Side-chain edits in a minibinder against a Bradyrhizobium oxidoreductase

Target, a putative thiol-disulfide oxidoreductase from an unclassified Bradyrhizobium: MFRSGRSQFIVERPRKPLPPLKLQELNGKDVTLAPKPGHVTLVNLWATWCAACKTDLPTLAALERTWMPALDVWTICTDRRDVKTIRRYAEAIAMPRLSFADPHAQATNPANAETSIFATPAMPITYLIGTSGLIEGYVTGAAEWLSEPCQALLRYYLDLP

Starting minibinder, 63 residues: NEREMREMREYAEKYSHKELVELLEEVILFSSKNPVINEEELKSMSEKELREHIEKHYEAMLQ

The two are predicted to dock like this:
């Protein structure tokens, strides 16, 4: 069981495949993302008004560099604001390489849980997508991503068949 | 909590009434299991009331 301070990894069942996500790069370009087979993907949901998110994002950027190429990190800003404004906030933070906006509320829409791919019971929240493309679980709140428990969590999911 | 509450106040310091309504909607949306937003009610609040509600929901979310 992973624990990082007060954060813990919550296993999600049943496991569901992550459908392709239609997101926007912070330069305004529309993209469709899907997890790479054989990679673990961490999907971090954050907002510009979220102070705790500021501590989480640089740690995830460092984790990404340590575990590349086996680990992909995506950040998704949930703000309902103009992407240029989001980009300005992101430029003040050491961000993971792949950072996106969710202008159509596709990744998460708390007002309509049935259409949400990701529930957001906390902010920030980070979902782990296994090597087969299934959503395995999540961590609520900022986490010590470089800690040994977090490293062990990643090794576990990278080693699964 | 004191640092994070101060940061939220600074974040929204120069927000207009319209921007405060939008911010409160977002904070309610992401802090509640079943968010209920009455836009007319929020628009009728003073800036002081909006800031108080933003802080209340944000503080609850930090739990």
């Amino acid at each position: 069981m992973f624990r990082s301070g007060r954060s813990q990894f919550i296993v999600e069942r049943p496991r569901k495949p992550l459908p392709p996500l239609k997101l926007q790069e912070l330069n305004g370009k529309d993209v469709t993302l899907a997890p790479k087979p054989g990679h673990v993907t961490l999907v971090n949901l954050w907002a510009t008004w979220c102070a705790a998110c500021k501590t989480d994002l640089p740690t995830l950027a460092a984790l990404e560099r340590t575990w590349m190429p086996a680990l992909d990190v995506w950040t998704i800003c949930t703000d309902r604001r103009d992407v240029k404004t989001i980009r300005r906030y992101a430029e003040a933070i050491a961000m993971p390489r792949l950072s996106f906006a969710d202008p159509h509320a596709q990744a998460t829409n708390p007002a309509n849980a049935e259409t949400s791919i990701f529930a957001t019971p906390a902010m920030p929240i980070t979902y782990l997508i296994g090597t087969s493309g299934l959503i395995e679980g999540y961590v609520t709140g900022a986490a010590e991503w470089l800690s040994e428990p977090c490293q062990a969590l990643l090794r576990y999911y990278l080693d699964l068949p | 909590n004191e640092r994070e509450m101060r940061e939220m106040r600074e974040y929204a310091e120069k927000y207009s009434h319209k921007e405060l309504v939008e911010l409160l909607e977002e904070v309610i949306l992401f802090s509640s299991k079943n968010p209920v937003i009455n836009e007319e009610e929020l628009k009728s609040m003073s800036e002081k009331e909006l800031r108080e509600h933003i802080e209340k929901h944000y503080e609850a979310m930090l739990q």

The site consisted mostly of target loops, including Thr48 and Trp49, Thr78 to Arg81, Thr108 to Pro110, and Thr120 to Met123. The binder faced it with its first, second and fourth helices. All structures and binding effects described here were computed, not measured. Each mutant was compared with the template, meaning the best design up to that point.

Glu22Asp left predicted affinity essentially unchanged. Neither the original glutamate nor the shorter aspartate held a steady target contact from this position in the second helix. The starting design remained the template.

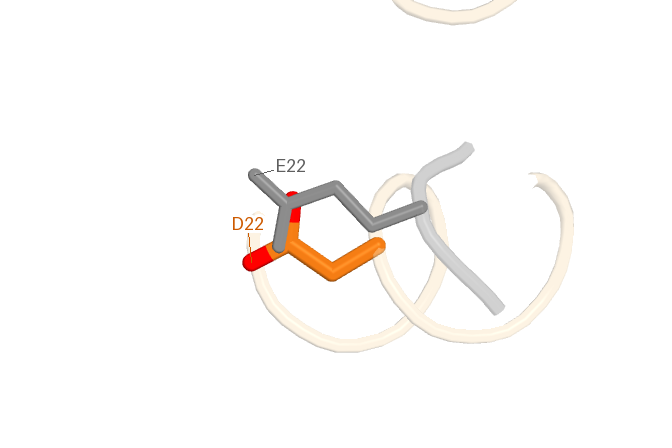
Glu22Asp, with no target residue near enough to draw; close-ups show old side chains in gray, new ones in orange and target residues in blue. Here and below, any dashes link polar atoms that lie close in one sampled model; a bond that most other predictions lack is treated as absent in the text.

Val27Arg/Phe30Ile/Tyr58Trp underperformed badly in silico and could not be placed reliably. All three original residues had packed against target Trp49, and Phe30 also reached target Thr78, Thr108, Pro110, Thr120 and Met123. Adding a charge and resizing two side chains may have disrupted the fit around the tryptophan, but no single edit could be blamed.

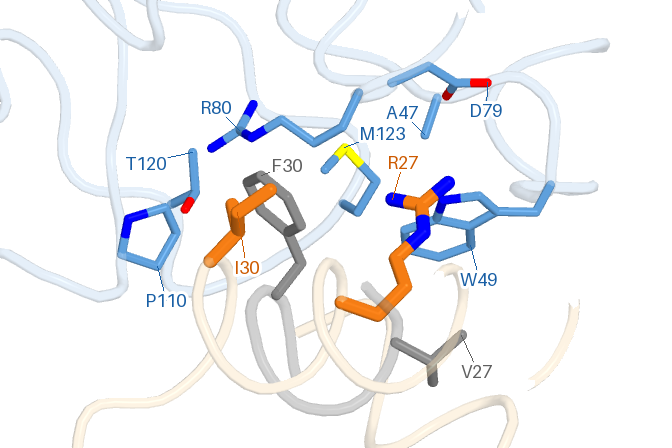
Phe30Ile and Val27Arg overlaid on the earlier pose, near target Trp49, Arg80, Pro110 and Met123.

With Glu26Ile, predicted affinity decreased sharply. Glu26, in the second helix, had hydrogen-bonded to target Trp49 and the backbone of target Arg80, despite lying near the like charge of target Asp79. The mutant had no dependable pose, suggesting that a branched hydrocarbon suited this polar spot poorly.

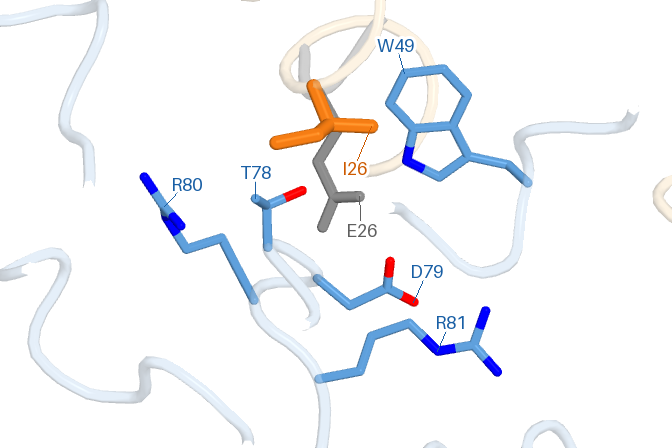
Glu26Ile overlaid on the earlier pose, beside target Trp49, Asp79 and Arg80.

Glu26Gln/Phe30Tyr/Leu42Tyr performed about as well as the template in silico and was not retained. Gln26 packed on target Trp49 without the glutamate's hydrogen bonds, so those bonds appeared dispensable in this combination. Tyr30 kept the phenylalanine's contacts, and binder Lys33 gained packing on target Pro121. Position 42, in the third helix, had no steady target contact before or after.

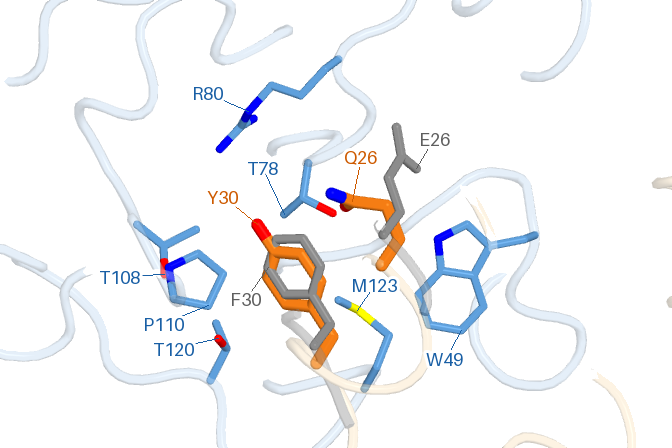
Phe30Tyr and Glu26Gln among target Trp49, Thr78, Arg80, Pro110 and Met123.

Predicted affinity decreased with Tyr58Met. From the fourth helix, Tyr58 had packed on target Trp49 and hydrogen-bonded to the backbone of target Ala51. Methionine has neither the ring nor the hydroxyl, which may explain why the mutant's position was uncertain.

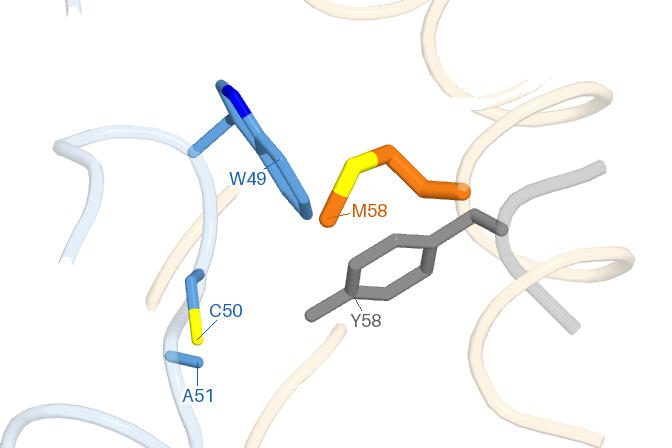
Tyr58Met beside target Trp49, Cys50 and Ala51.

The mutant Glu4Ile/Leu29Tyr/Phe30Ile underperformed in silico. In the template, Glu4 of the first helix lay against target Ala51, Leu29 covered target Pro110 and Ala111, and Phe30 spanned several target loops. No reliable complex emerged, and the effects of the edits could not be separated.

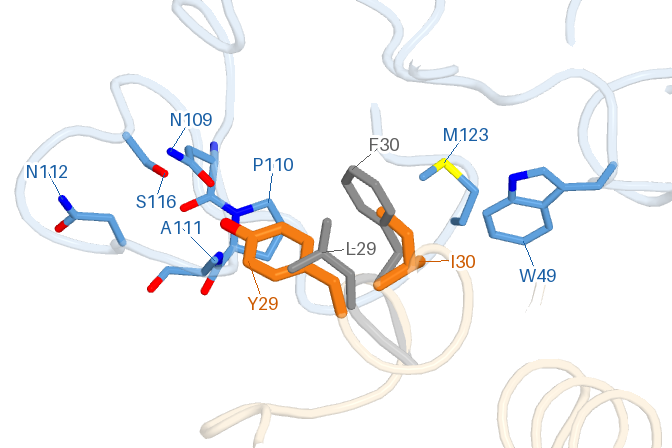
Phe30Ile and Leu29Tyr overlaid on the earlier pose, near target Trp49, Pro110, Ala111 and Met123.

Glu22Asp/Glu25Val/Leu29Tyr strongly outperformed the starting design in silico and became the template. All three edits lay in the second helix, and the pose shifted. Asp22 now formed a salt bridge with target Arg80, while Val25 packed on target Arg80 and Pro110, where Glu25 had made no steady contact. Tyr29 kept the leucine's packing on target Pro110, reached Thr108 and Ala113, and hydrogen-bonded to Ser116 and the Phe118 backbone.

Elsewhere, binder Glu39 gained a salt bridge to target Arg80, and binder Glu7 left target Ala51. Glu22Asp had been neutral alone and Leu29Tyr had appeared in a poorer mutant, so the gain could be credited only to the combination.

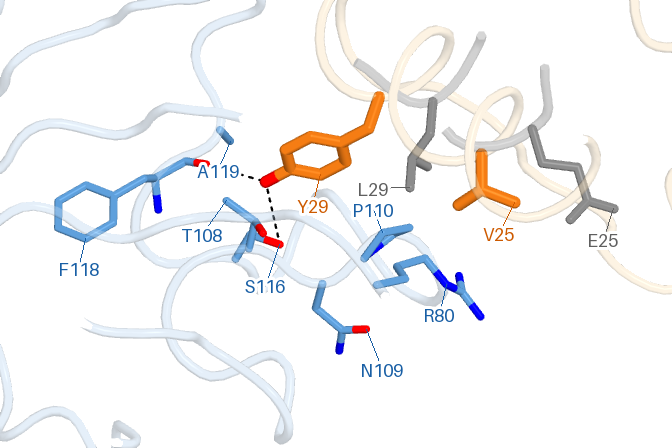
Leu29Tyr and Glu25Val with target Arg80, Thr108, Pro110, Ser116 and Phe118.

Tyr15Leu increased predicted affinity, and the edit was carried into the template. Tyr15, in the loop after the first helix, had packed on and hydrogen-bonded to target Arg81, whereas leucine only grazed it. These contacts did not explain the improvement. In the new template, binder Glu19 formed a salt bridge with that arginine.

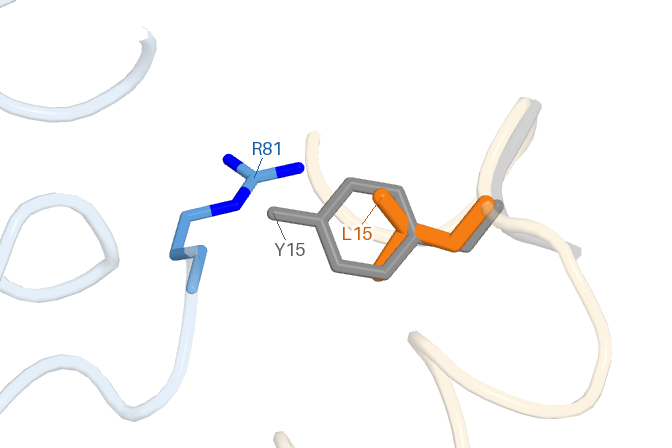
Tyr15Leu next to target Arg81.

A large decrease in predicted affinity followed Tyr29Gln, and the binder had no well-defined placement. Glutamine can form hydrogen bonds, but it probably could not reproduce a rigid ring lying on target Pro110 while presenting a hydroxyl to target Ser116 and the Phe118 backbone.

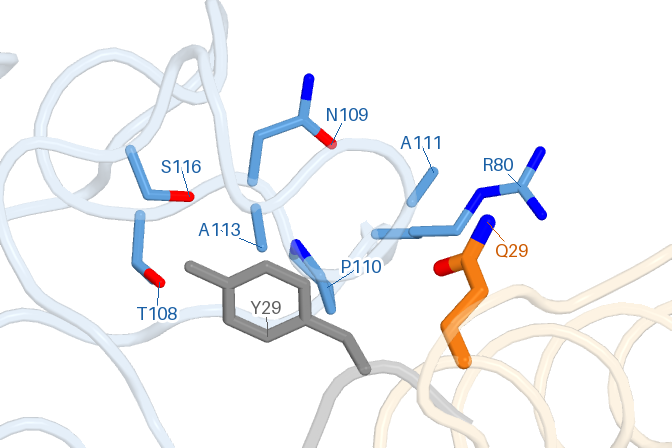
Tyr29Gln near target Thr108, Pro110, Ala113 and Ser116.

Tyr29Arg also underperformed by a wide margin in silico. The arginine kept none of the tyrosine's contacts and brought a positive charge close to target Arg80. Binder Val25 and Ile37 lost their packing on target Pro110, and binder Pro35 moved from target Ala113 to Ala111. Repulsion may have compounded the loss of the ring.

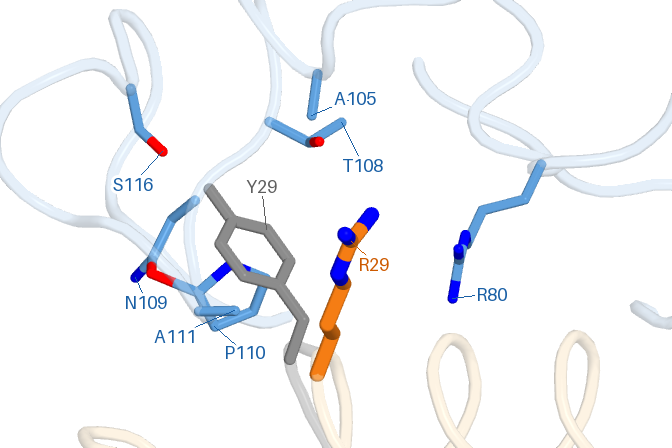
Tyr29Arg near target Arg80, Thr108, Pro110 and Ser116.

For Glu19Ser/Glu26Met/Phe30Met, predicted affinity decreased steeply. Ser19 lacked the glutamate's salt bridge to target Arg81, and the binder was modelled on a different surface. Instead of target Trp49, Met26 touched target Pro149, Ala152 and Leu153, and Met30 touched target Phe9, Pro149, Cys150 and Leu153. The edits together had apparently removed too much of what held the original pose.

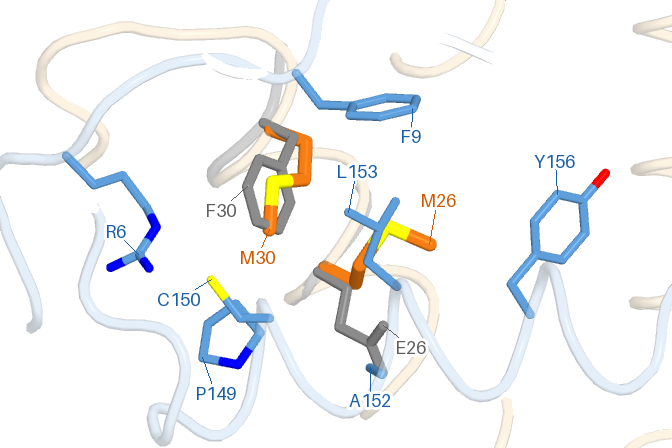
Phe30Met and Glu26Met near target Phe9, Pro149, Cys150 and Leu153, with the old binder overlaid on the new pose.

Tyr58Leu greatly underperformed the template in silico, with no trustworthy pose. In this template, the tyrosine's only steady contact was packing on target Trp49. Taken with the methionine mutant, the result suggested that an aliphatic side chain was a poor substitute for the ring against this indole.

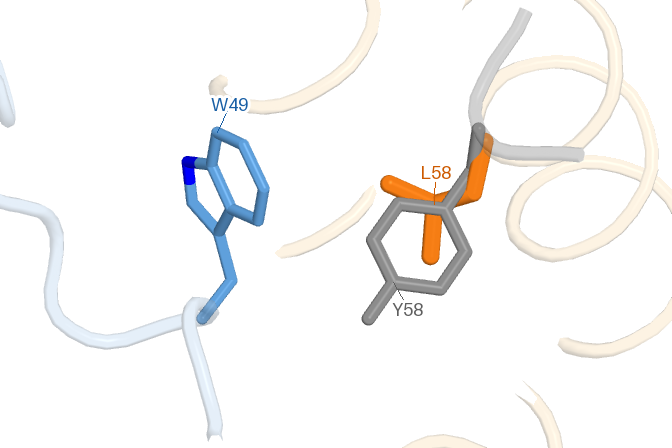
Tyr58Leu beside target Trp49.

Leu15Ile/Leu23Gly/Tyr29Ala decreased predicted affinity substantially and left the pose unresolved. Leu15 had made little target contact, but Leu23 had packed on target Trp49 and Tyr29 on target Thr108, Pro110 and Ala113. Removing most of two interface side chains was a plausible cause, and glycine may also have loosened the second helix.

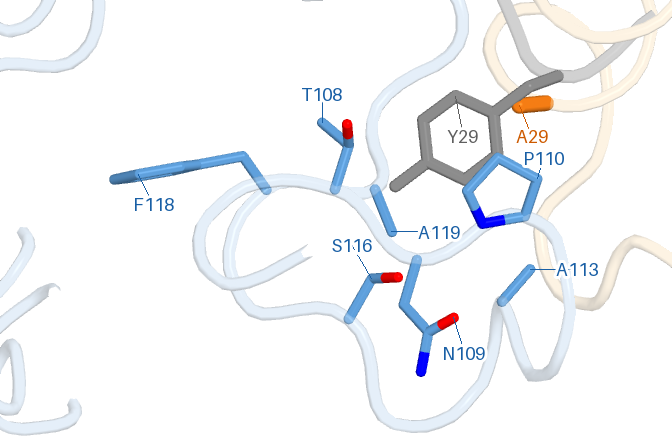
Tyr29Ala overlaid on the earlier pose, near target Thr108, Pro110, Ala113 and Ser116.

Glu26Asn underperformed in silico. Asparagine still hydrogen-bonded to target Trp49 and added bonds to target Thr78, but it lost the glutamate's contacts with target Asp79 and Arg80. Binder Tyr11 gained a hydrogen bond to target Asp79, and binder Phe30 reached target Leu45 but left Trp49. Binder Val25 and Tyr29 lost packing on target Pro110 and Ala113, respectively. The shorter side chain appeared to satisfy its polar partners at the expense of neighboring packing.

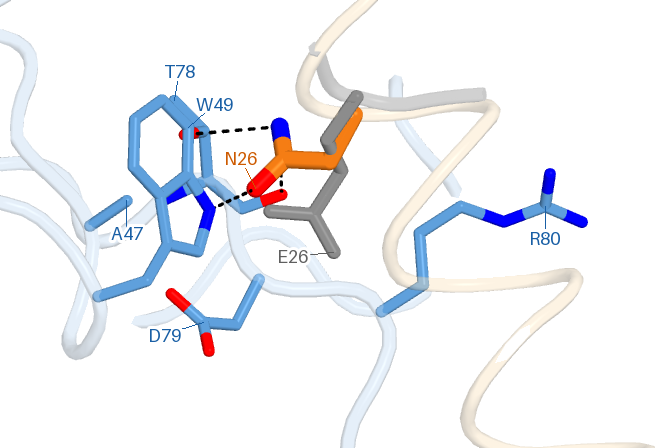
Glu26Asn among target Trp49, Thr78, Asp79 and Arg80.

Predicted affinity decreased markedly with Phe30Met/Lys33Tyr/Glu39Asp. Phe30 had packed on target Trp49, Thr78, Thr108 and Met123, with a backbone hydrogen bond to Ala122. Lys33, in a binder loop, had only brushed target Pro121, and Glu39 had paired with target Arg80 from the third helix. Losing the ring or shortening the acid could each have mattered, but the mutant's pose was too uncertain to tell.

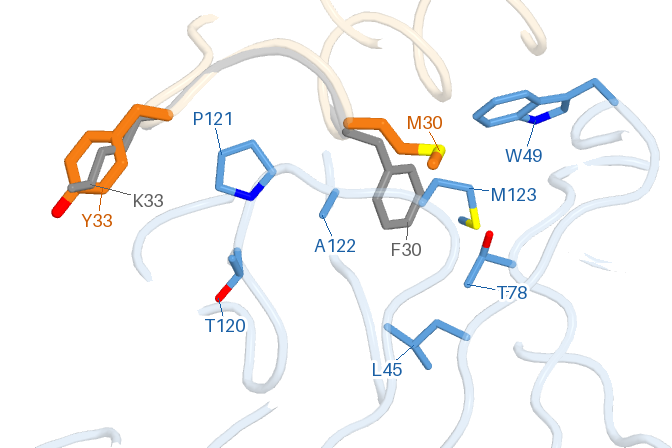
Phe30Met and Lys33Tyr overlaid on the earlier pose, near target Trp49, Pro121, Ala122 and Met123.

Glu26Asp/Phe30Leu/Lys33Asn heavily underperformed in silico. Asp26 formed a salt bridge with target Arg80 but lost target Trp49. Leu30 packed on target Trp49, Ala122 and Met123 without reaching Thr78 or Thr108, and Asn33 made no steady contact. Binder Tyr29, although unedited, traded its hydrogen bonds to target Ser116 and Phe118 for one to the Ala119 backbone. The smaller side chains seemed to seat the helix differently, and the new salt bridge did not compensate.

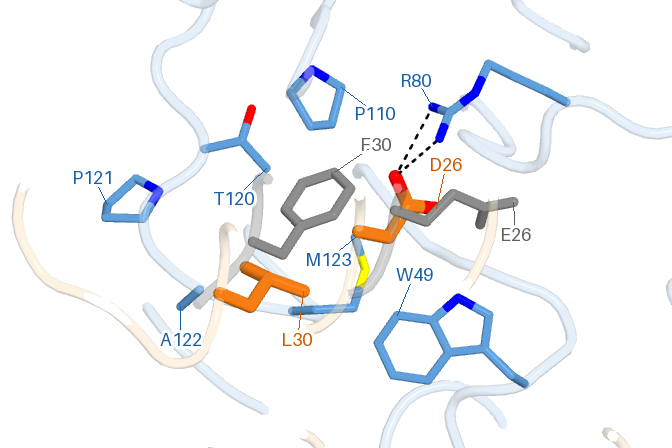
Phe30Leu and Glu26Asp with target Trp49, Arg80, Ala122 and Met123.

Asp22Ile decreased predicted affinity. Isoleucine still packed on target Arg80 but could not form the salt bridge. Binder Glu19 also lost its pairing with target Arg81, and binder Pro35 and Ile37 left target Ala113 and Pro110. An acid at position 22, of no evident value in the starting pose, thus appeared useful in the shifted one.

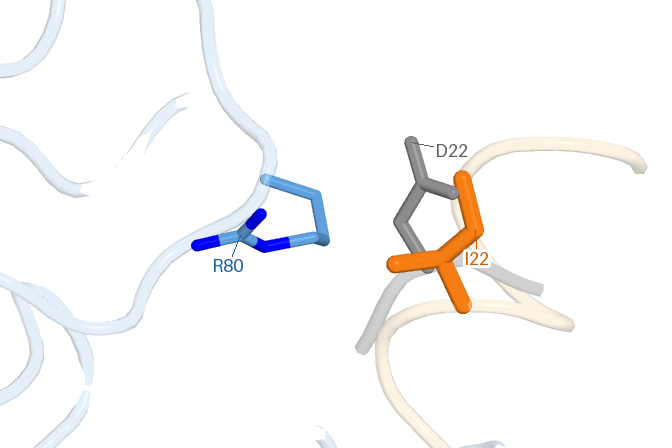
Asp22Ile beside target Arg80.

The reversion Tyr29Leu produced a large decrease in predicted affinity and no convincing pose. Leucine had been accommodated in the starting design, but it could not supply the tyrosine's hydrogen bonds to target Ser116 and the Phe118 backbone. This single edit indicated that the template had come to depend on tyrosine, probably for both its ring and its hydroxyl.

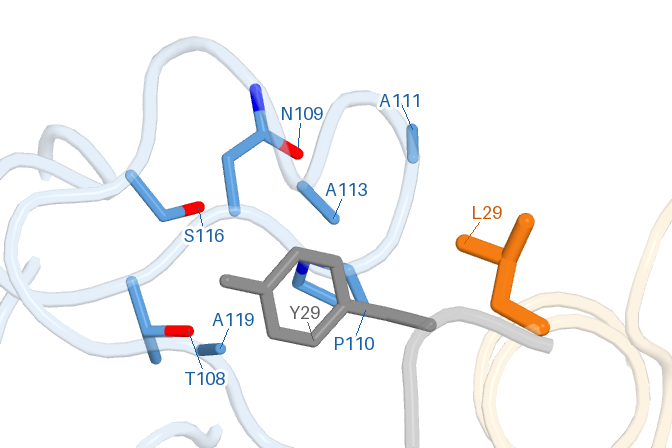
Tyr29Leu near target Thr108, Pro110, Ala113 and Ser116.

Tyr11Lys underperformed severely in silico. From the first helix, Tyr11 had hydrogen-bonded to target Thr48 and Arg81 and packed on Thr48 and Trp49. Lysine kept the Thr48 bond and the Trp49 contact but placed a like charge near Arg81. Binder Glu19 lost its salt bridge to that arginine, and binder Glu26 lost packing on target Asp79 and Arg80, consistent with repulsion unsettling the area.

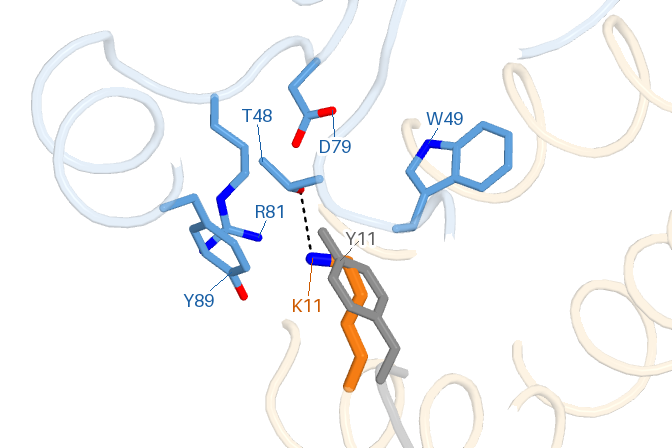
Tyr11Lys among target Thr48, Trp49, Asp79 and Arg81.

The best design overall was Tyr15Leu/Glu22Asp/Glu25Val/Leu29Tyr. It far outperformed the starting design in silico, and its interface was predicted with confidence.

Final sequence: NEREMREMREYAEKLSHKELVDLLVEVIYFSSKNPVINEEELKSMSEKELREHIEKHYEAMLQ

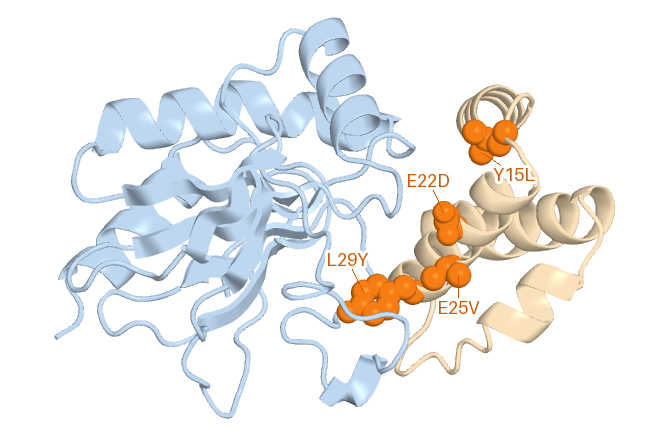
The final complex, with the target in pale blue, the binder in pale orange and side chains that differ from the start as orange spheres.

The predictions favored a binder that surrounded target Trp49 with Met8, Tyr11, Leu23, Glu26, Phe30, Tyr58 and Met61. Tyrosine was preferred to aliphatic residues at binder position 58. Position 30 appeared to need a phenylalanine or tyrosine ring, although it was only ever edited alongside other positions. Position 26 suited a long polar side chain, either glutamate or, in one combination, glutamine. Around target Pro110, the models favored tyrosine at binder position 29, hydrogen-bonded to target Ser116 and the Phe118 backbone and accompanied by binder Val25.

Target Arg80 and Arg81 were best met by acids at binder positions 19, 22 and 39, of which only 22 was tested alone. Leucine was preferred to tyrosine at binder position 15 for reasons the contacts left open. The predictions argued against positive charges at binder positions 11 and 29, shorter or hydrophobic side chains at 26, and non-aromatic replacements at 29, 30 and 58.